# Mutating a nanobody against a colicin D immunity domain protein

The target was a colicin D immunity protein domain-containing protein from the Rhizobium/Agrobacterium group.

Target sequence: MKKIDDLIASVQSIHGRYAAGRMERETVREWVLGLGGYPSPFAEALAIAMDWFRGKHDLDAEDLKTRDLAVLKAIAEAAET

Starting nanobody, numbered sequentially along the chain: QVQLVESGGGLVQAGDSLRLSCAASGRTSSIWNMAWFRQAPGKEREFVAAIAWYNGNTYYADSVRGRFTISKDNAKNTVNLRMNSLKSEDTAIYYCAAALKVRPLRRVTEGTVDYWGQGTQVTVSS

The predicted pose of the binder on its target:
Amino acid sequence: MKKIDDLIASVQSIHGRYAAGRMERETVREWVLGLGGYPSPFAEALAIAMDWFRGKHDLDAEDLKTRDLAVLKAIAEAAET
Amino acid sequence: QVQLVESGGGLVQAGDSLRLSCAASGRTSSIWNMAWFRQAPGKEREFVAAIAWYNGNTYYADSVRGRFTISKDNAKNTVNLRMNSLKSEDTAIYYCAAALKVRPLRRVTEGTVDYWGQGTQVTVSS
Repeated sequence: MKKIDDLIASVQSIHGRYAAGRMERETVREWVLGLGGYPSPFAEALAIAMDWFRGKHDLDAEDLKTRDLAVLKAIAEAAET
Repeated sequence: QVQLVESGGGLVQAGDSLRLSCAASGRTSSIWNMAWFRQAPGKEREFVAAIAWYNGNTYYADSVRGRFTISKDNAKNTVNLRMNSLKSEDTAIYYCAAALKVRPLRRVTEGTVDYWGQGTQVTVSS
């Protein structure tokens, strides 16, 4: 069982770096798609994020980034639902 | 911030079809899930159907599965509910709903909805 606190800290770090323009989208995508082994409610938030990052989206760069950040935030906040 | 306006309600006979529409305006890029709820006289508001904006996945209440279809038109920021084989039990005020937080469709509940429309009346006579 992987540690939840480590997941939350990592997601918050990646979210912050991505929001600030200090990380490429493809790096964020690869990191998310490499995750696994977390229990509910984090498993459900990760499944949404993975489905999002696997998909192709016809959005401009600003809207794409906004939704990228929203799915990352949902992972960090999954226990708060 | 987000405004939702329903249309298409009316009086129909059992077995008829009806199509509801919900126009979303304002900060619509923040919407993650859209849904329809309904409230019959004397009853609590209940979930009908939901759609995930980004991929079009749908989720239905058991009572309407196979008869109702939720769909979206991204170009018009609208969500539709096509209702076939209507029964008197479908009589209700139908509400459009928007949820901003990223959640599974099965977690779209009255308590997780952020914005509601004013509702449109559907009456199914026998």

All structures and binding outcomes here were computed, and none was measured.

1. The first variant combined Trp32Val, Val102Trp and Arg106Tyr. In the starting nanobody, Trp32 in CDR1 lay against target Ile48, Trp52, Arg67 and Val71. In CDR3, Val102 nestled among target Ile48, Ala70, Val71 and Ala74, and Arg106 formed a salt bridge with target Glu44. Relative to this parent sequence, the variant was predicted to bind far worse and was dropped. It could not be placed reliably on the target. Shrinking one hydrophobic side chain while enlarging another may have spoiled the fit, and tyrosine could not supply the lost charge.

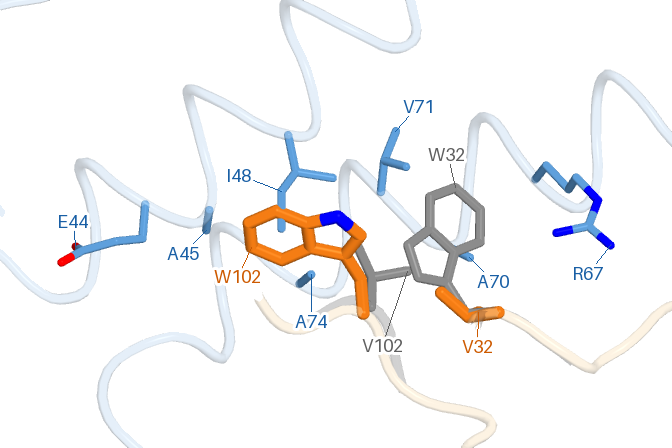
Val102Trp and Trp32Val overlaid on the parent pose near target Ile48, Ala70 and Val71, with old side chains gray, new ones orange and target residues blue. These views use one predicted model apiece and draw its polar contacts as dashes; the text counts only contacts that most of the models share.

2. Ser30Glu and Asn33Ala changed CDR1 residues with no steady target contact, while Val102Ile enlarged the valine facing target Ile48, Ala70, Val71 and Ala74. The prediction was a much poorer binder than the parent sequence. No dependable pose emerged. The hydrophobic patch may have had little room for an extra methyl group, though the CDR1 mutations could also have been responsible.

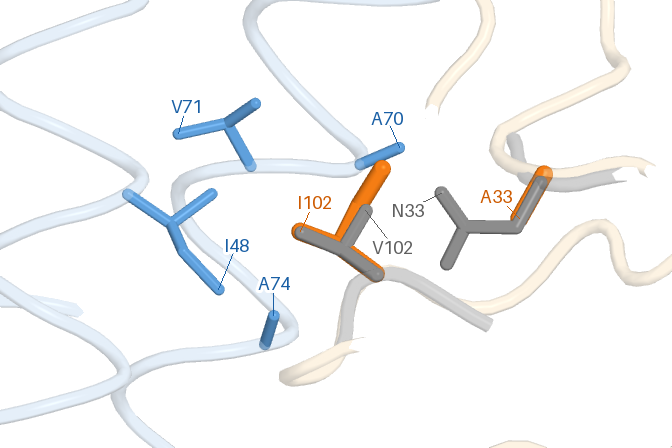
Val102Ile and Asn33Ala with target Ile48, Ala70, Val71 and Ala74.

3. Ser30Glu and Val102Ile were next joined by Leu100Lys, at a CDR3 position without a steady target contact. Incorporating them was predicted to reduce affinity. The pose was again uncertain. The loss was milder than in variant 2, so the third mutation seemed to matter, but the two shared mutations remained suspects.

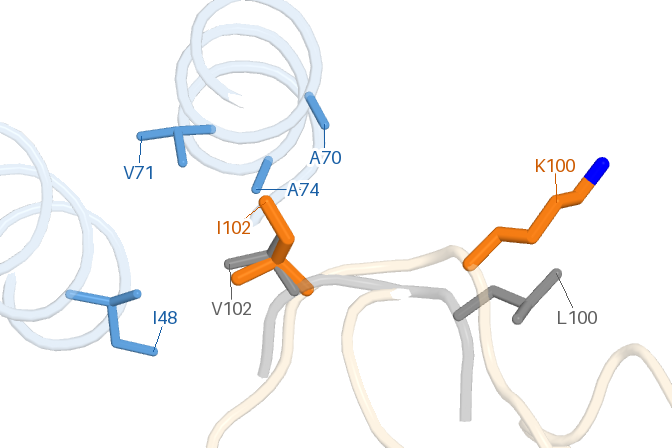
Val102Ile and Leu100Lys with target Ile48, Ala70, Val71 and Ala74.

4. Asn33Thr altered a residue with no lasting target contact, and Arg103Leu replaced a CDR3 arginine that only grazed target Ile48 and Thr81. In the parent sequence, the pair seemed favorable to predicted binding, and both were carried forward. Leu103 rested against target Thr81, while Thr33 still had no partner. Leucine may have suited the threonine's methyl group better than a flexible, charged arginine did.

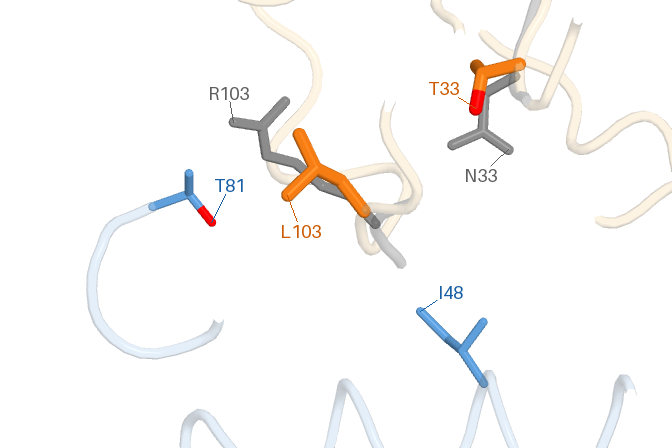
Arg103Leu and Asn33Thr with target Ile48 and Thr81.

5. Tyr54Pro, Asn55Ser and Arg107Tyr came together. In CDR2, Tyr54 lay against target Asp51 and Trp52, and both it and Asn55 hydrogen-bonded to that aspartate. Arg107 in CDR3 hydrogen-bonded to target Thr81. Modelled association was disfavored relative to the parent sequence. Pro54 still met target Trp52, but Ser55 and Tyr107 made no steady contact, so the missing hydrogen bonds were a plausible cause.

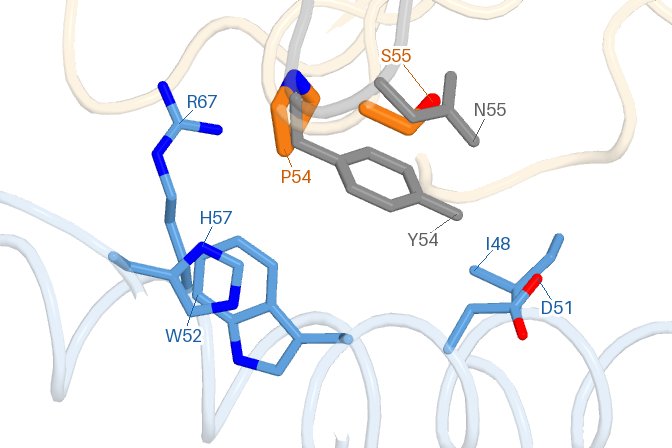
Tyr54Pro and Asn55Ser near target Asp51 and Trp52.

6. Ser29Ala was paired with Ala99Gln. Ser29 in CDR1 hydrogen-bonded to target Asp63 and, through the backbone, to target Arg67, whereas Ala99 in CDR3 had no steady contact. With these mutations, predicted affinity rose, and both joined the parent sequence. Ala29 kept the backbone bond and still touched target Asp63, and Gln99 found no partner. The serine hydroxyl appeared dispensable, but the contacts did not explain the gain.

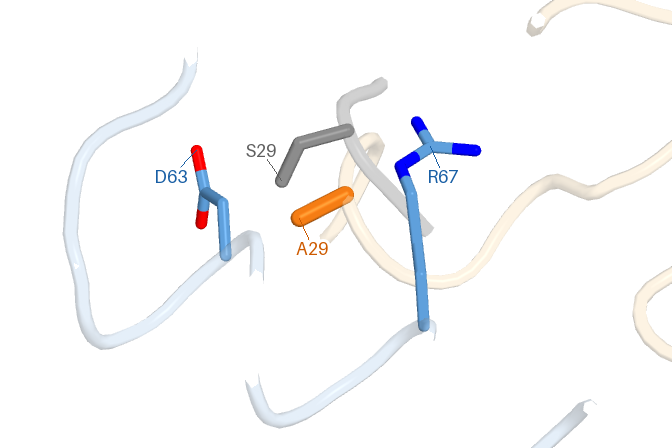
Ser29Ala with target Asp63 and Arg67.

7. Asn55Arg changed a residue that now only brushed target Asp51, and Pro104Asp replaced a CDR3 proline resting on target Ile48. Relative to the parent sequence, the variant was expected to bind far worse. Arg55 stayed marginal, Asp104 made no steady contact, and binder Tyr54 lost its packing against target Asp51. Aspartate was probably a poor match for a hydrophobic spot beside target Glu44, and the loop may also have missed proline's rigidity.

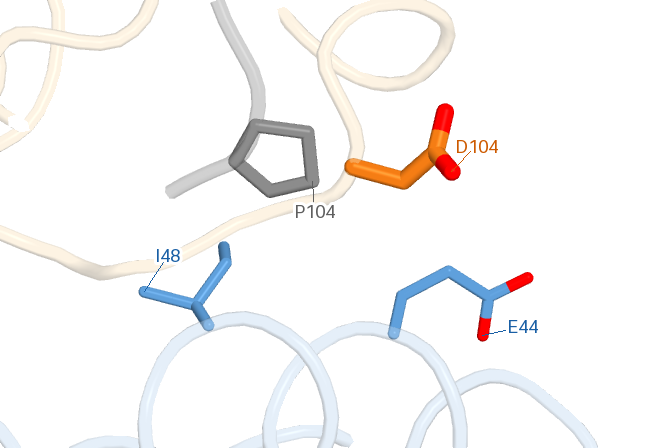
Pro104Asp with target Glu44 and Ile48.

8. Thr28Ser, Leu103Glu and Pro104Val followed. Thr28 in CDR1 grazed target Arg67, while Leu103 and Pro104 lay against target Thr81 and Ile48, respectively. This was computed to be a much poorer binder than the parent sequence. Its placement was unresolved. Because valine is also nonpolar, proline's shape may have mattered, although the new charge at position 103 was an equally plausible cause.

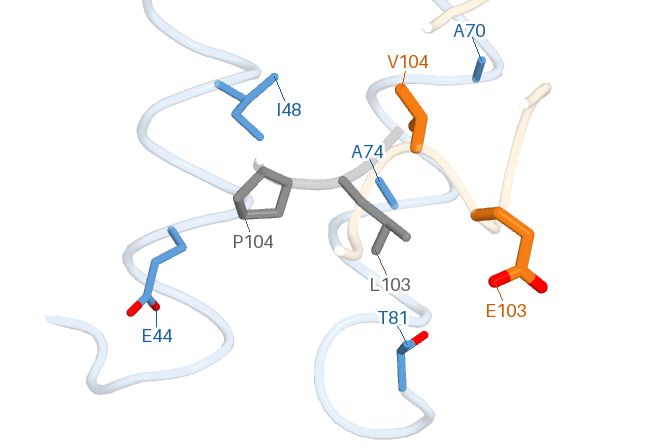
Pro104Val and Leu103Glu overlaid on the parent pose near target Glu44, Ile48 and Thr81.

9. Val102Ser and Arg106Tyr changed the valine seated among target Ile48, Ala70, Val71 and Ala74 and the arginine paired with target Glu44. Incorporating them was predicted to reduce affinity sharply. Both new residues only skimmed those partners. A small, polar serine probably covered the hydrophobic patch poorly, and neutral tyrosine could not form the salt bridge.

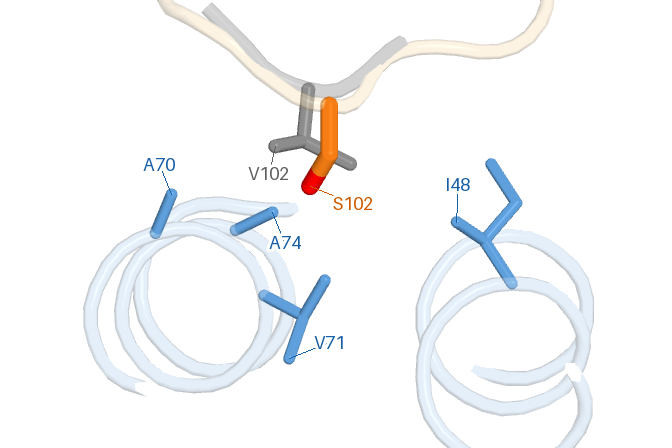
Val102Ser with target Ile48, Ala70, Val71 and Ala74.

10. Trp32Gln and Tyr54Val replaced two aromatic residues. Trp32 contacted target Trp52 and Val71, and Tyr54 met target Trp52 and hydrogen-bonded to target Asp51. The pair seemed highly unfavorable to modelled binding. No reliable complex was obtained. The two rings may have provided a broad surface around the target's tryptophan that smaller side chains could not match.

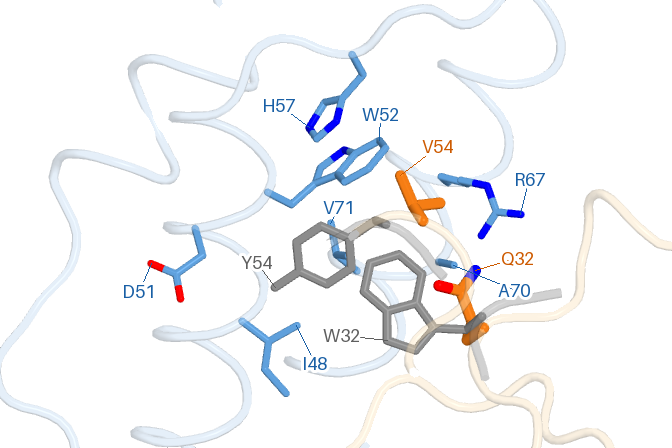
Tyr54Val and Trp32Gln near target Asp51, Trp52 and Val71.

11. Ala29Gly, Leu103Tyr and Pro104Ile altered residues touching target Asp63, Thr81 and Ile48, respectively. Ala29 also had its backbone bond to target Arg67. Predicted association was strongly disfavored relative to the parent sequence, and the variant had no well-defined pose. Adding glycine and removing proline could have loosened both loops, making them costlier to order on binding.

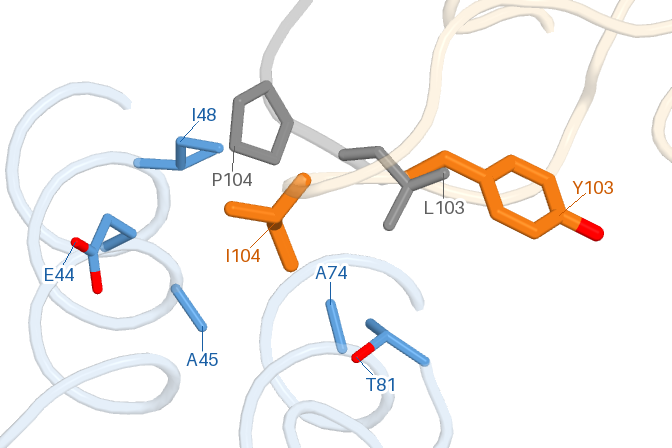
Pro104Ile and Leu103Tyr near target Glu44, Ile48 and Thr81.

12. Ile31Trp changed a CDR1 residue with a backbone hydrogen bond to target Arg67, and Tyr54Leu changed the partner of target Asp51 and Trp52. With these mutations, computed affinity fell steeply. The binding geometry was uncertain. Leucine lacked tyrosine's ring and hydroxyl, and a bulky tryptophan might have distorted CDR1.

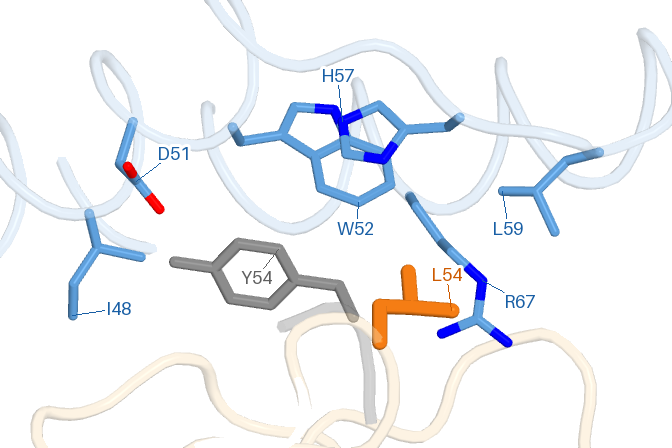
Tyr54Leu near target Asp51, Trp52 and Leu59.

13. Ser30Leu was combined with Asn55Gly and Gly56Asp in CDR2. Ser30 and Asn55 lightly touched target Thr66 and Asp51, respectively, and Gly56 had no steady contact. Relative to the parent sequence, the variant was predicted to bind better, and all three mutations were kept. Leu30 settled against target Thr66 and made a backbone hydrogen bond to target Arg67, while Gly55 and Asp56 had no steady partners. Binder Arg27 gained a salt bridge to target Asp63, Trp32 regained target Ile48, and Leu100 made a backbone bond to target Arg67. In exchange, binder Ala29 and Ile31 lost their bonds to that arginine, and Tyr54 lost its bond to target Asp51. The larger side chain at position 30 may have encouraged this rearrangement, though the CDR2 mutations could have contributed.

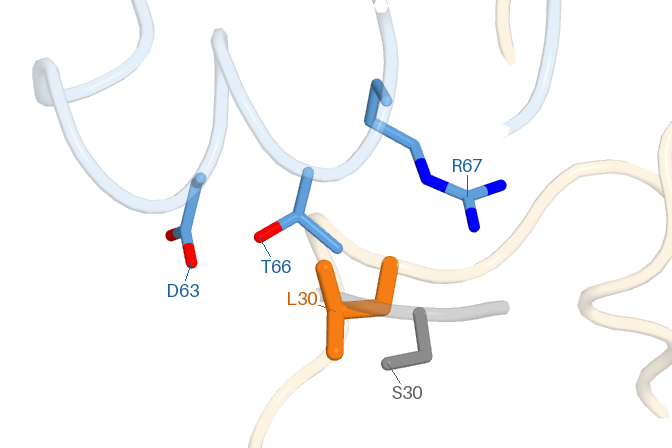
Ser30Leu with target Asp63, Thr66 and Arg67.

14. Ala52Ser and Asn57Asp changed CDR2 residues without steady contacts, and Leu100Val shortened a residue whose backbone bonded to target Arg67. The prediction was a better binder, which became the parent sequence. Val100 kept the bond, and Ser52 and Asp57 gained no partners. The contacts left the improvement unexplained, although better-supported loops were one possibility.

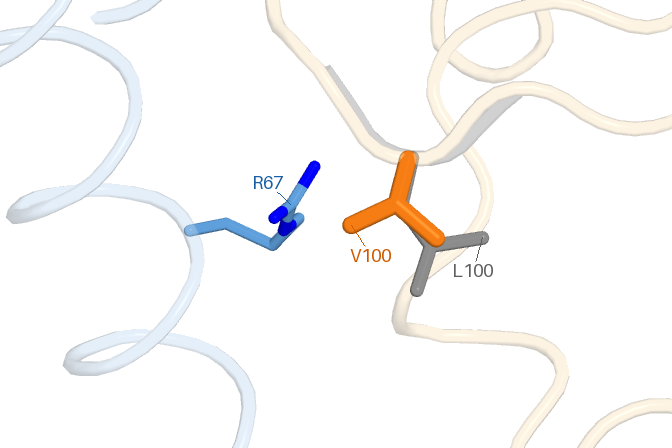
Leu100Val with target Arg67.

15. Arg27His, Leu30Ile and Tyr54Arg came next. Arg27 in CDR1 bonded to target Asp63 and Thr66, Leu30 engaged target Thr66 and Arg67, and Tyr54 now lay against target Trp52 and Leu59. Incorporating the three was expected to reduce affinity greatly. His27 lost contact, Ile30 only brushed target Thr66, and Arg54 hydrogen-bonded to target His57. The backbone bonds to target Arg67 returned from binder positions 30 and 100 to Ala29 and Ile31. These contacts apparently did not make up for the lost salt bridge and packing.

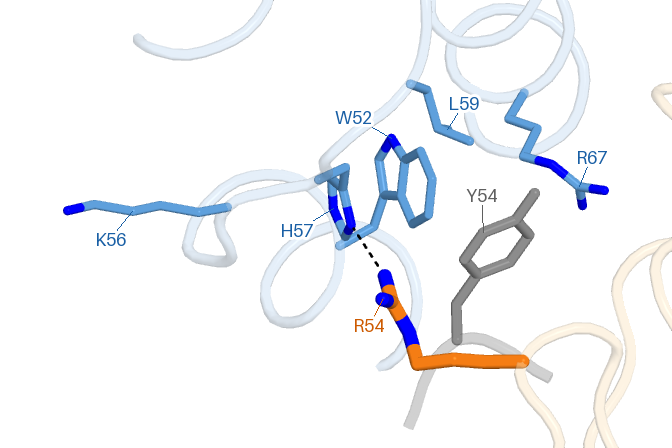
Tyr54Arg near target Trp52, His57 and Leu59.

16. Ala29Tyr, Trp32Met and Arg106Ser changed the alanine beside target Asp63, the tryptophan covering target Ile48, Trp52 and Val71, and the arginine paired with target Glu44. Together they seemed very unfavorable to predicted binding. No trustworthy pose was found. Tyrosine may have crowded CDR1, methionine lacked the flat indole surface, and serine offered no charge.

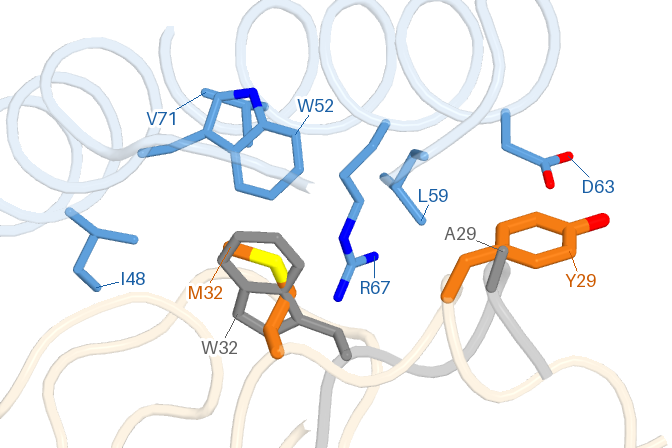
Ala29Tyr and Trp32Met near target Ile48, Trp52, Asp63 and Val71.

17. Leu30Gln, Tyr54Asp and Arg106Gln replaced the leucine on target Thr66, the tyrosine on target Trp52 and Leu59, and the partner of target Glu44. Computed association was heavily disfavored relative to the parent sequence. Gln30 scarcely reached target Thr66, and Asp54 and Gln106 made no steady contact. As in variant 15, binder Arg27 lost its salt bridge and target Arg67 returned to binder Ala29 and Ile31. This repetition suggested that Leu30 helped hold the newer arrangement.

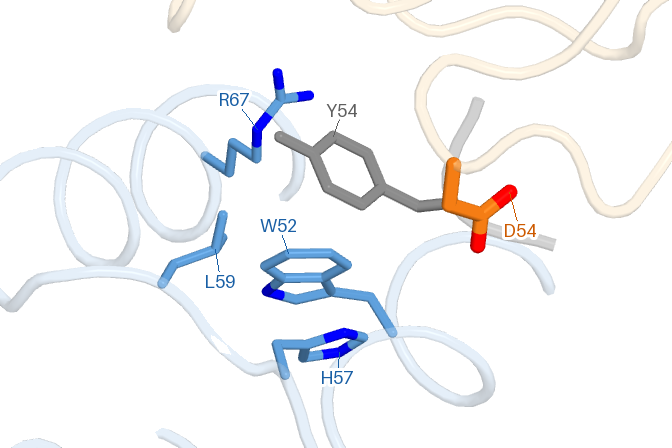
Tyr54Asp near target Trp52, His57 and Leu59.

18. Lys101Leu, Val102Ile and Val108Ile all lay in CDR3. Lys101 formed a salt bridge with target Glu77, Val102 sat against target Ala70, Val71 and Ala74, and Val108 had no steady contact. With these mutations, predicted affinity fell sharply. As with every variant carrying Val102Ile, the pose was unresolved. That fitted a tight space at position 102, but removing the lysine's charge could also have been costly.

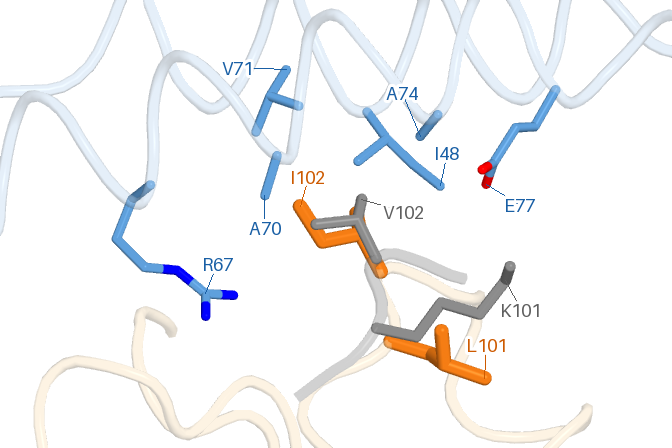
Val102Ile and Lys101Leu near target Ala70, Val71, Ala74 and Glu77.

19. Arg27Lys, Leu30Arg and Leu103Ser changed the arginine bonded to target Asp63 and Thr66, the leucine engaging target Thr66 and Arg67, and a leucine that now only grazed target Ile48. Relative to the parent sequence, the variant was predicted to bind far worse. It could not be positioned with confidence. Arg30 may have been repelled by target Arg67, and lysine may not have reproduced arginine's hydrogen-bonding geometry.

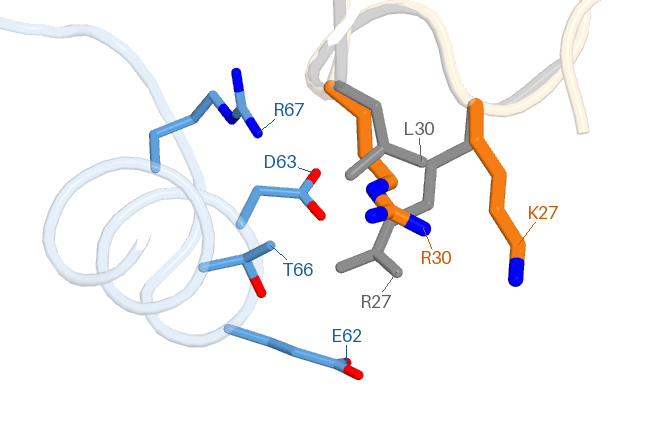
Leu30Arg and Arg27Lys overlaid on the parent pose near target Asp63, Thr66 and Arg67.

The best design was variant 14, which carried Ser29Ala, Ser30Leu, Asn33Thr, Ala52Ser, Asn55Gly, Gly56Asp, Asn57Asp, Ala99Gln, Leu100Val and Arg103Leu. It had a confidently modelled interface and was predicted to bind far better than the starting nanobody.

Final sequence: QVQLVESGGGLVQAGDSLRLSCAASGRTALIWTMAWFRQAPGKEREFVAAISWYGDDTYYADSVRGRFTISKDNAKNTVNLRMNSLKSEDTAIYYCAAQVKVLPLRRVTEGTVDYWGQGTQVTVSS

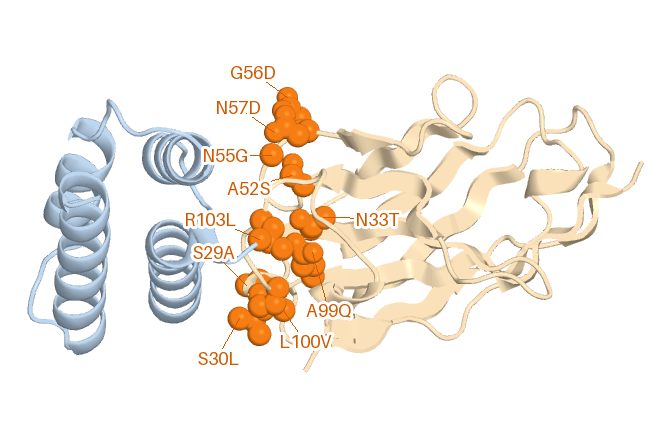
The final complex, with the target pale blue, the binder pale orange and side chains that differ from the start as orange spheres.

Against this target, the predictions favored a hydrophobic center flanked by charge pairs. At the center, binder Trp32 covered target Ile48, Trp52 and Val71, and aromatic Tyr54 met target Trp52 and Leu59. Compact Val102 fitted target Ala70, Val71 and Ala74, and rigid Pro104 lay against target Glu44 and Ile48. Around them, the binder's positive Arg27, Lys101 and Arg106 paired with target Asp63, Glu77 and Glu44, respectively. A small residue at binder position 29 and leucine at 30 suited target Asp63 and Thr66, while backbone bonds from positions 30 and 100 held target Arg67.

The predictions disfavored variants that removed the central aromatic rings, resized Val102, replaced Pro104 or neutralized the salt bridges. Gains came instead from variants that changed peripheral or loosely engaged positions and left those residues intact. Since every variant carried several mutations, each preference at a single position remained an inference.